# Mutating a nanobody against ATP phosphoribosyltransferase

The target was ATP phosphoribosyltransferase from the Bacteroidota/Chlorobiota group.

Target sequence: MSQLRIAIQKSGRLQEDSLKLLKESGLQFSNGRDQLKAQVGNLPIELLFLRDDDIPQYVEDRVADIGIVGEKRVG

Starting nanobody, numbered sequentially like the target: QVQLQESGGGLVQAGGSLRLSCAASGSSISGDLVGWYRQAPGKQRELVAVIISRRTPYADSVKGRFTISRDNAKNTVYLQMDSLRPEDTAVYYCNALDTTYGGGSYWGQGTQVTVSS

Structure prediction before any mutation:
Amino acid sequence: MSQLRIAIQKSGRLQEDSLKLLKESGLQFSNGRDQLKAQVGNLPIELLFLRDDDIPQYVEDRVADIGIVGEKRVG
Amino acid sequence: QVQLQESGGGLVQAGGSLRLSCAASGSSISGDLVGWYRQAPGKQRELVAVIISRRTPYADSVKGRFTISRDNAKNTVYLQMDSLRPEDTAVYYCNALDTTYGGGSYWGQGTQVTVSS
């Protein structure tokens, strides 16, 4: 029905770490330069590539269901 | 560290049902993104169902037949598989993804499901 939306950073080292973790979890998706979103497998699951500053607001507003956060993002 | 143990697999006739369990120890998986995957011989592992928060997306091939659920008191995630078909035959794995910083991805050992015609 509705997409499960997972927010991650759109660039940088924190994005690389997040993508690695997702790939280690067996999630399959395409990742290209300047990509704003990606579909995960054949499930209604979508990755959103966002600026670090936008991720907490997107999760708070329930535009994204969860965010993968880096160390500096929490602090 | 989280340790995951799948159970509940076995041999079942087409049309039958099984319930798989993914029991976690070490720490809670109640906040994790937990997925059930399956891998048939000679095929790539495929994602079948996910549970996170109140969301439970499914692959089209199992939607309406499989149900993922969570019992936080038992630190366990289930996959109820109904109306089983021979093409559901595979090793089923669970994965827990801790989305907080310093978190990790953890796999269970798998449990075999064999559906005979």

Nothing here was measured; every structure and every effect on binding is a prediction.

## Mutant 1

I52->M + P57->Y, both in CDR2, was compared with the starting design, the first template, and its predicted binding was far worse. M52 kept isoleucine's contacts with target L4 and I66. Y57 gained target Q3 but lost I45, while binder R55 left target L4, suggesting that the bulky ring fitted proline's site poorly.

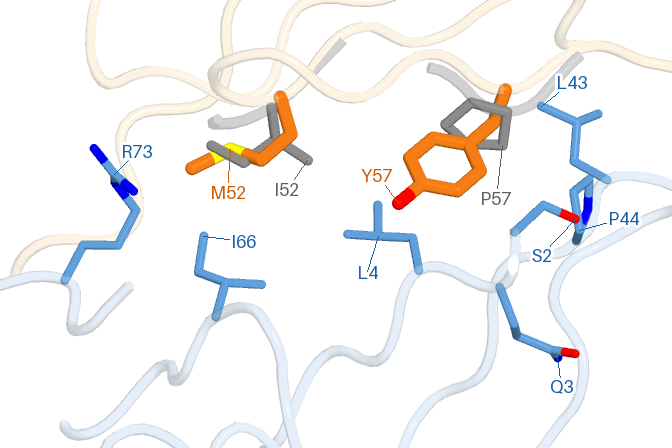
P57->Y + I52->M near target L4, P44 and I66, with old side chains gray, new ones orange and target residues blue. Each close-up shows one of several predicted models, with close polar atoms joined by dashes; the description keeps to bonds found in a majority of the models.

## Mutant 2

Here P57->F alone sharply lowered predicted binding. Like tyrosine, phenylalanine traded target I45 for Q3, and binder R55, A59 and L97 also lost contacts. An aromatic ring was therefore enough to do harm, probably because compact, rigid proline sat better among target L4, P44 and I45.

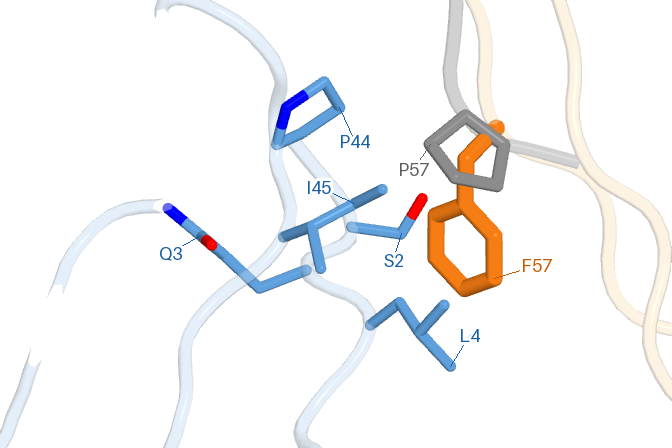
P57->F near target Q3, L4, P44 and I45.

## Mutant 3

The CDR2 mutant Y58->D was expected to bind far less strongly. Y58 had only grazed target N42, L43 and P44, yet the mutant could not be placed reliably on the target. Such light contacts do not explain the loss; the tyrosine may have supported the nanobody's own structure.

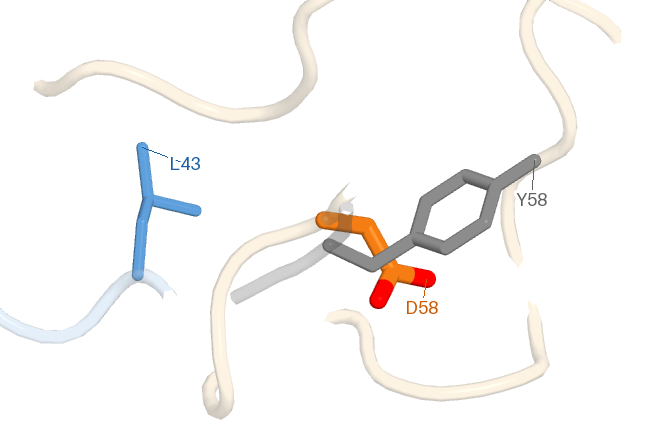
Y58->D near target L43.

## Mutant 4

Adding D32->H + R54->K, in CDR1 and CDR2, left modelled binding about the same, and the template was kept. Neither position touched the target consistently before or after, which probably explains the tolerance.

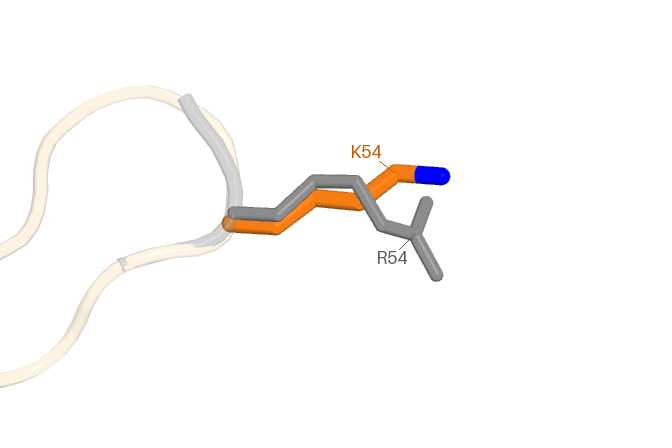
R54->K, with no target residue close enough to draw.

## Mutant 5

Predicted affinity after Y101->I stood level with the template's, and the mutation was not kept. This CDR3 side chain exchanged target E71 and V74 for V69 and K72, apparently an even trade.

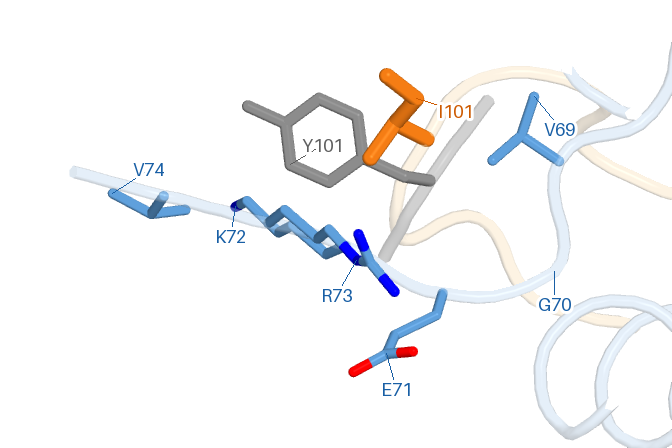
Y101->I near target V69, E71, K72 and V74.

## Mutant 6

The CDR3 mutant S105->N underperformed the template in predicted binding. Serine had hydrogen-bonded to target S25 and the backbone of E24, at the end of a helix. Asparagine still touched both but bonded to neither, suggesting that the site needed a short hydroxyl side chain.

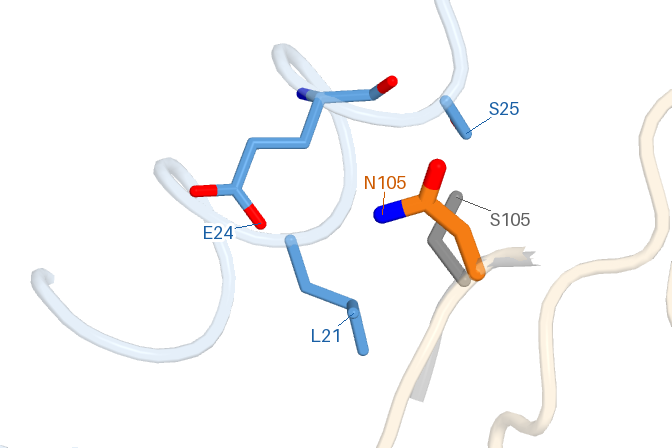
S105->N near target L21, E24 and S25.

## Mutant 7

T99->V + S105->I, both in CDR3, was computed to bind far worse than the template. V99 added target I66 to threonine's contact with I68. I105 reached target L21 but could not make serine's hydrogen bonds, and binder W107 lost its bond to target E24. Those losses may have outweighed the greasy gains, though neither mutation was isolated.

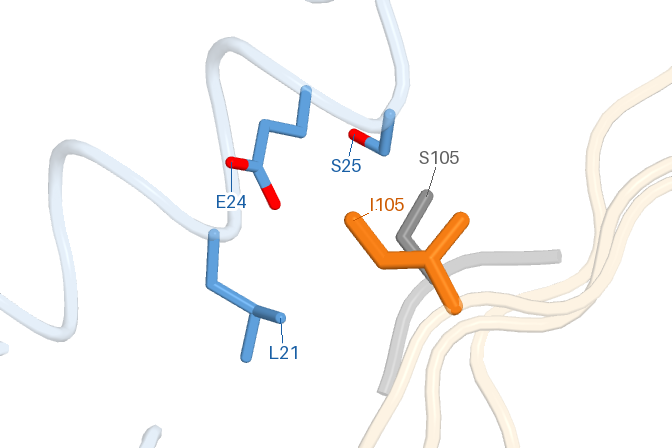
S105->I near target L21, E24 and S25.

## Mutant 8

Here Y58->W + G104->D greatly reduced predicted binding. Y58 had brushed the target's L43 loop, and G104, in CDR3, had brushed target L21. No trustworthy complex emerged, so the contacts cannot assign blame.

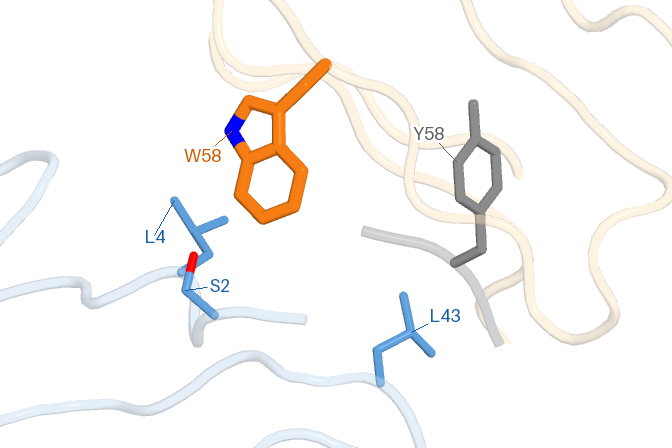
Y58->W, laid onto the template's pose, near target S2, L4 and L43.

## Mutant 9

The CDR3 mutant L97->N was predicted to bind much less strongly, and its position on the target was uncertain. Leucine had rested against L21 and S25 of the target helix. A polar amide there would probably shed water without finding partners to compensate.

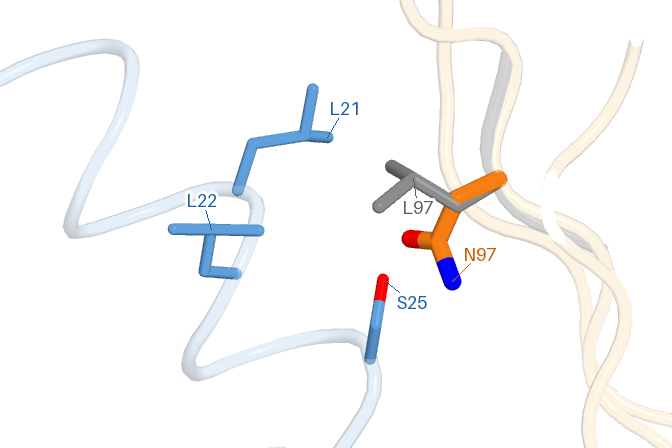
L97->N, laid onto the template's pose, near target L21, L22 and S25.

## Mutant 10

Adding Y58->V + A59->V made modelled binding far weaker, again without a reliable arrangement. A59 had touched target L43, where valine might be crowded, but losing Y58 could also account for the result.

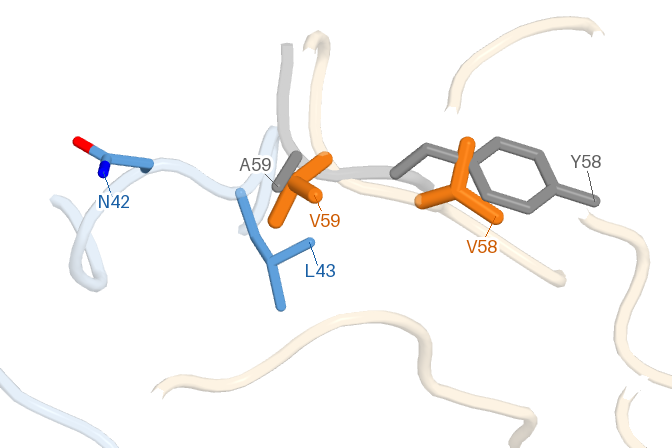
A59->V + Y58->V near target N42 and L43.

## Mutant 11

Predicted affinity after D32->F + I52->A stood above the template's, and this mutant became the template. Position 32 still made no lasting contact. A52 kept target L4 and gave up I66, while binder L33, S53 and Y101 gained target I6, D65 and V69, respectively. The smaller side chain may have let the loops settle closer, but the two mutations cannot be separated.

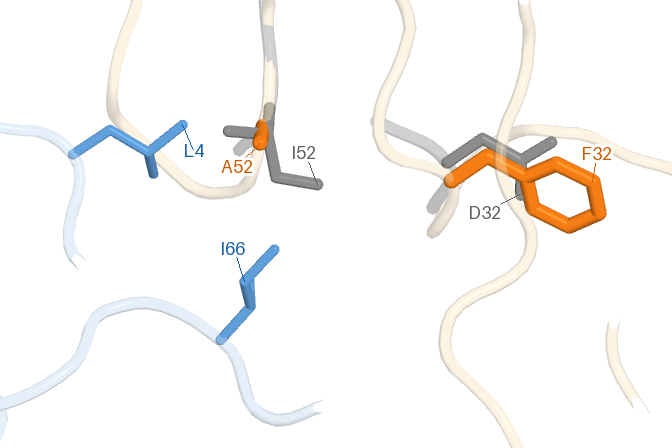
I52->A + D32->F, with target L4 and I66.

## Mutant 12

The Y101->L mutant outperformed the template in predicted binding and replaced it. Tyrosine had touched only target V69. Leucine nestled among target L14, D17, I68, V69 and G70 and formed a backbone-to-backbone hydrogen bond with V69. Binder L97 also reached target L22. Since isoleucine had brought no gain on the earlier template, shape probably mattered as well as hydrophobicity.

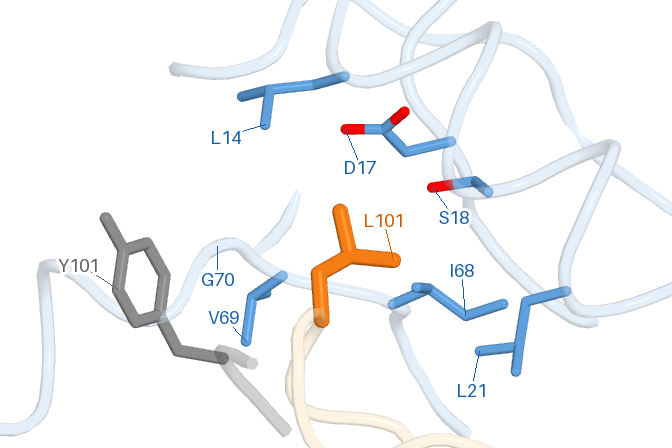
Y101->L among target L14, D17, I68, V69 and G70.

## Mutant 13

S105->K was judged worse than the template in computed binding. Lysine touched target L21 and formed a salt bridge with E24, but serine's hydrogen bond to target S25 disappeared, as did binder W107's to target E24. An exposed salt bridge apparently could not repay those losses.

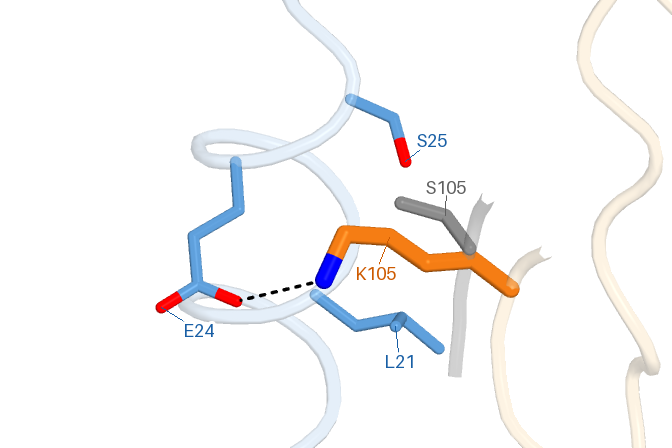
S105->K near target L21, E24 and S25.

## Mutant 14

Here D98->Q + S105->H lowered predicted binding. Position 98, in CDR3, only skimmed target L21 either way. H105 lay against target E24 and S25, but the same hydrogen bonds vanished as with lysine, making histidine the likelier cause.

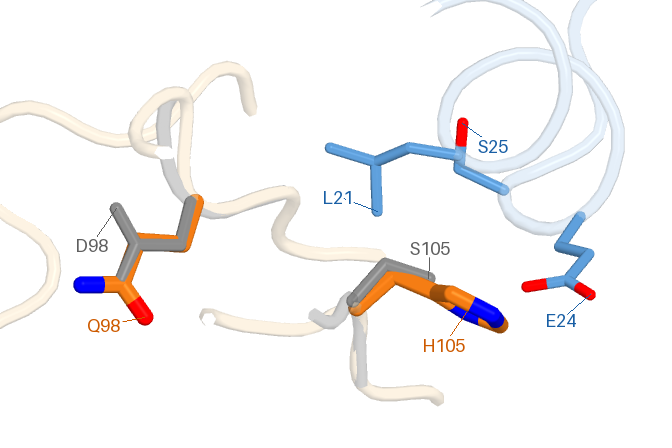
S105->H + D98->Q near target L21, E24 and S25.

## Mutant 15

The CDR3 mutant L97->M + T100->I was expected to bind more strongly and became the template. Methionine kept target L21 and L22 and added S25 and I68, spanning helix and strand. I100 added target V74 to threonine's contact with E71. Both plausibly buried more nonpolar surface, though neither was tested alone.

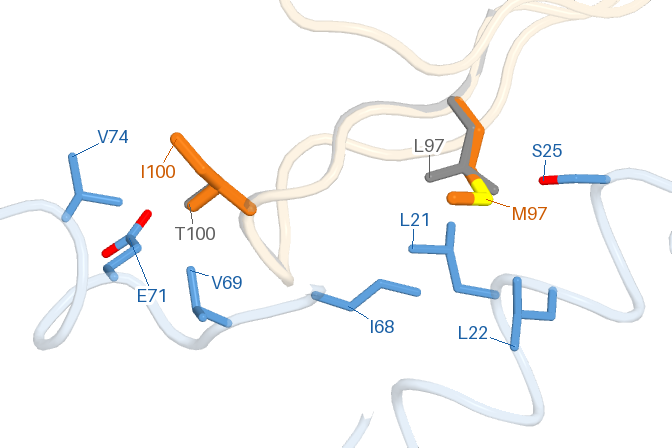
L97->M + T100->I near target L21, L22, I68, E71 and V74.

## Mutant 16

Adding Y58->W + T99->V made predicted binding far weaker. V99 kept the backbone hydrogen bond that T99 by then made with target V69, and gained I66. W58 remained at the fringe, while binder L33, A52 and S53 lost target I6, L4 and D65, respectively. Tryptophan may have shifted CDR2, although both mutations had already appeared in poorly faring pairs.

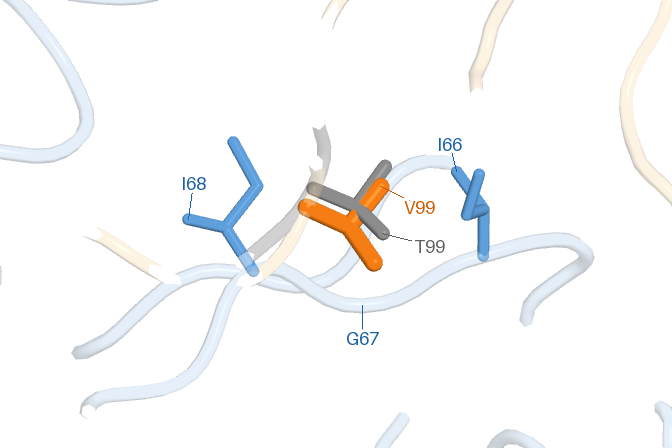
T99->V near target I66, G67 and I68.

## Mutant 17

Modelled affinity after Y58->V + N95->E stood far below the template's. E95, in CDR3, added a hydrogen bond to target S25, which asparagine had merely touched, but binder M97 lost that residue. V58 stayed as peripheral as tyrosine. Every mutant lacking Y58 had fared far worse, so glutamate's own effect remained unclear.

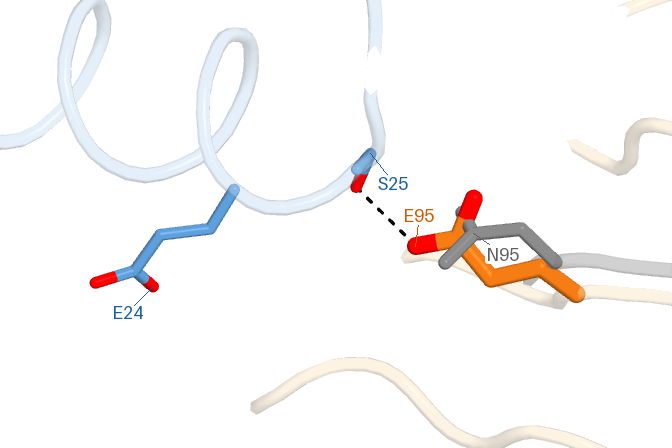
N95->E near target E24 and S25.

## Mutant 18

The R55->K + L101->M mutant underperformed the template in predicted binding. K55, in CDR2, kept the salt bridge to target D65 and moved its hydrogen bond from the backbone of target M1 to that of Q3, but approached the like charge of target R5. M101 lost leucine's snug contacts and backbone bond to target V69, which looked the larger cost.

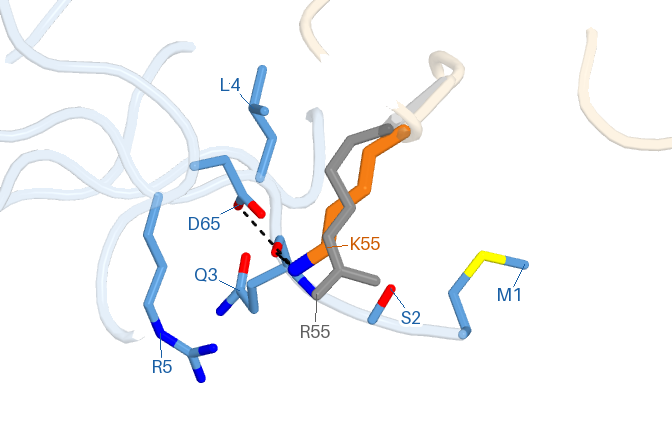
R55->K near target M1, Q3, R5 and D65.

## Mutant 19

R54->K + R55->K was judged equivalent to the template in predicted binding and was not kept. K54 lost only a glancing contact with target R62. K55 retained target L4 and the D65 salt bridge, and again bonded to the Q3 backbone. This tolerance pointed to L101->M as the main problem in mutant 18.

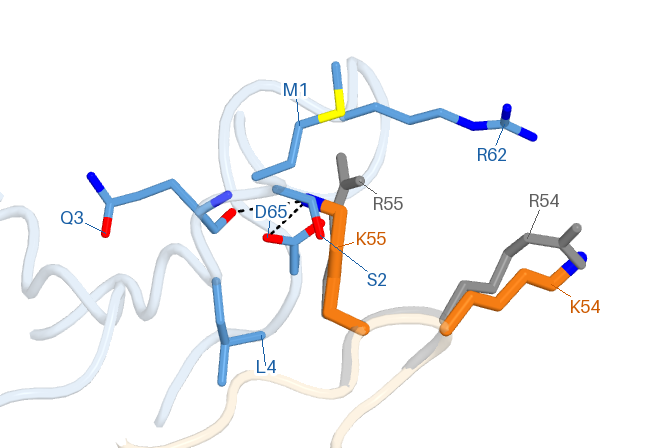
R55->K + R54->K near target Q3, L4, R62 and D65.

## The final design

The best design was mutant 15, carrying D32->F + I52->A + L97->M + T100->I + Y101->L. Its predicted binding was far better than the starting design's, and its interface was modelled with confidence.

Final sequence: QVQLQESGGGLVQAGGSLRLSCAASGSSISGFLVGWYRQAPGKQRELVAVIASRRTPYADSVKGRFTISRDNAKNTVYLQMDSLRPEDTAVYYCNAMDTILGGGSYWGQGTQVTVSS

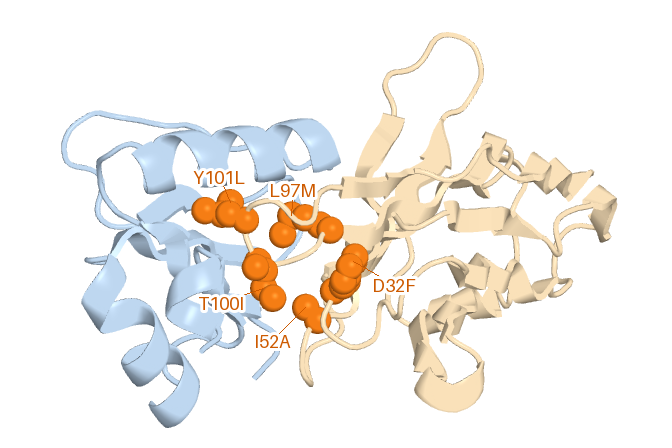
The final complex, with the target pale blue, the binder pale orange and the mutated side chains as orange spheres.

## What this target wants

The predictions favored nonpolar CDR3 side chains between the target's helix and its I68 strand. Leucine at binder position 101 was the clearest single gain, combining close packing with a backbone bond to target V69. Position 97 suited leucine or methionine against target L21 and L22, and I100, introduced with M97, covered target V74.

In CDR2, they favored compact P57 against target L4, P44 and I45, and a positive charge at 55 facing target D65. Small A52, introduced with F32, accompanied new contacts from binder L33 and S53. At the helix end, they favored keeping binder S105, Y37 and W107, which hydrogen-bonded to target S25 or E24.

The changes to avoid, by these predictions, were aromatic rings at binder position 57, asparagine at 97, larger residues at 105, probably methionine at 101, and replacement of Y58, despite how little it touched the target.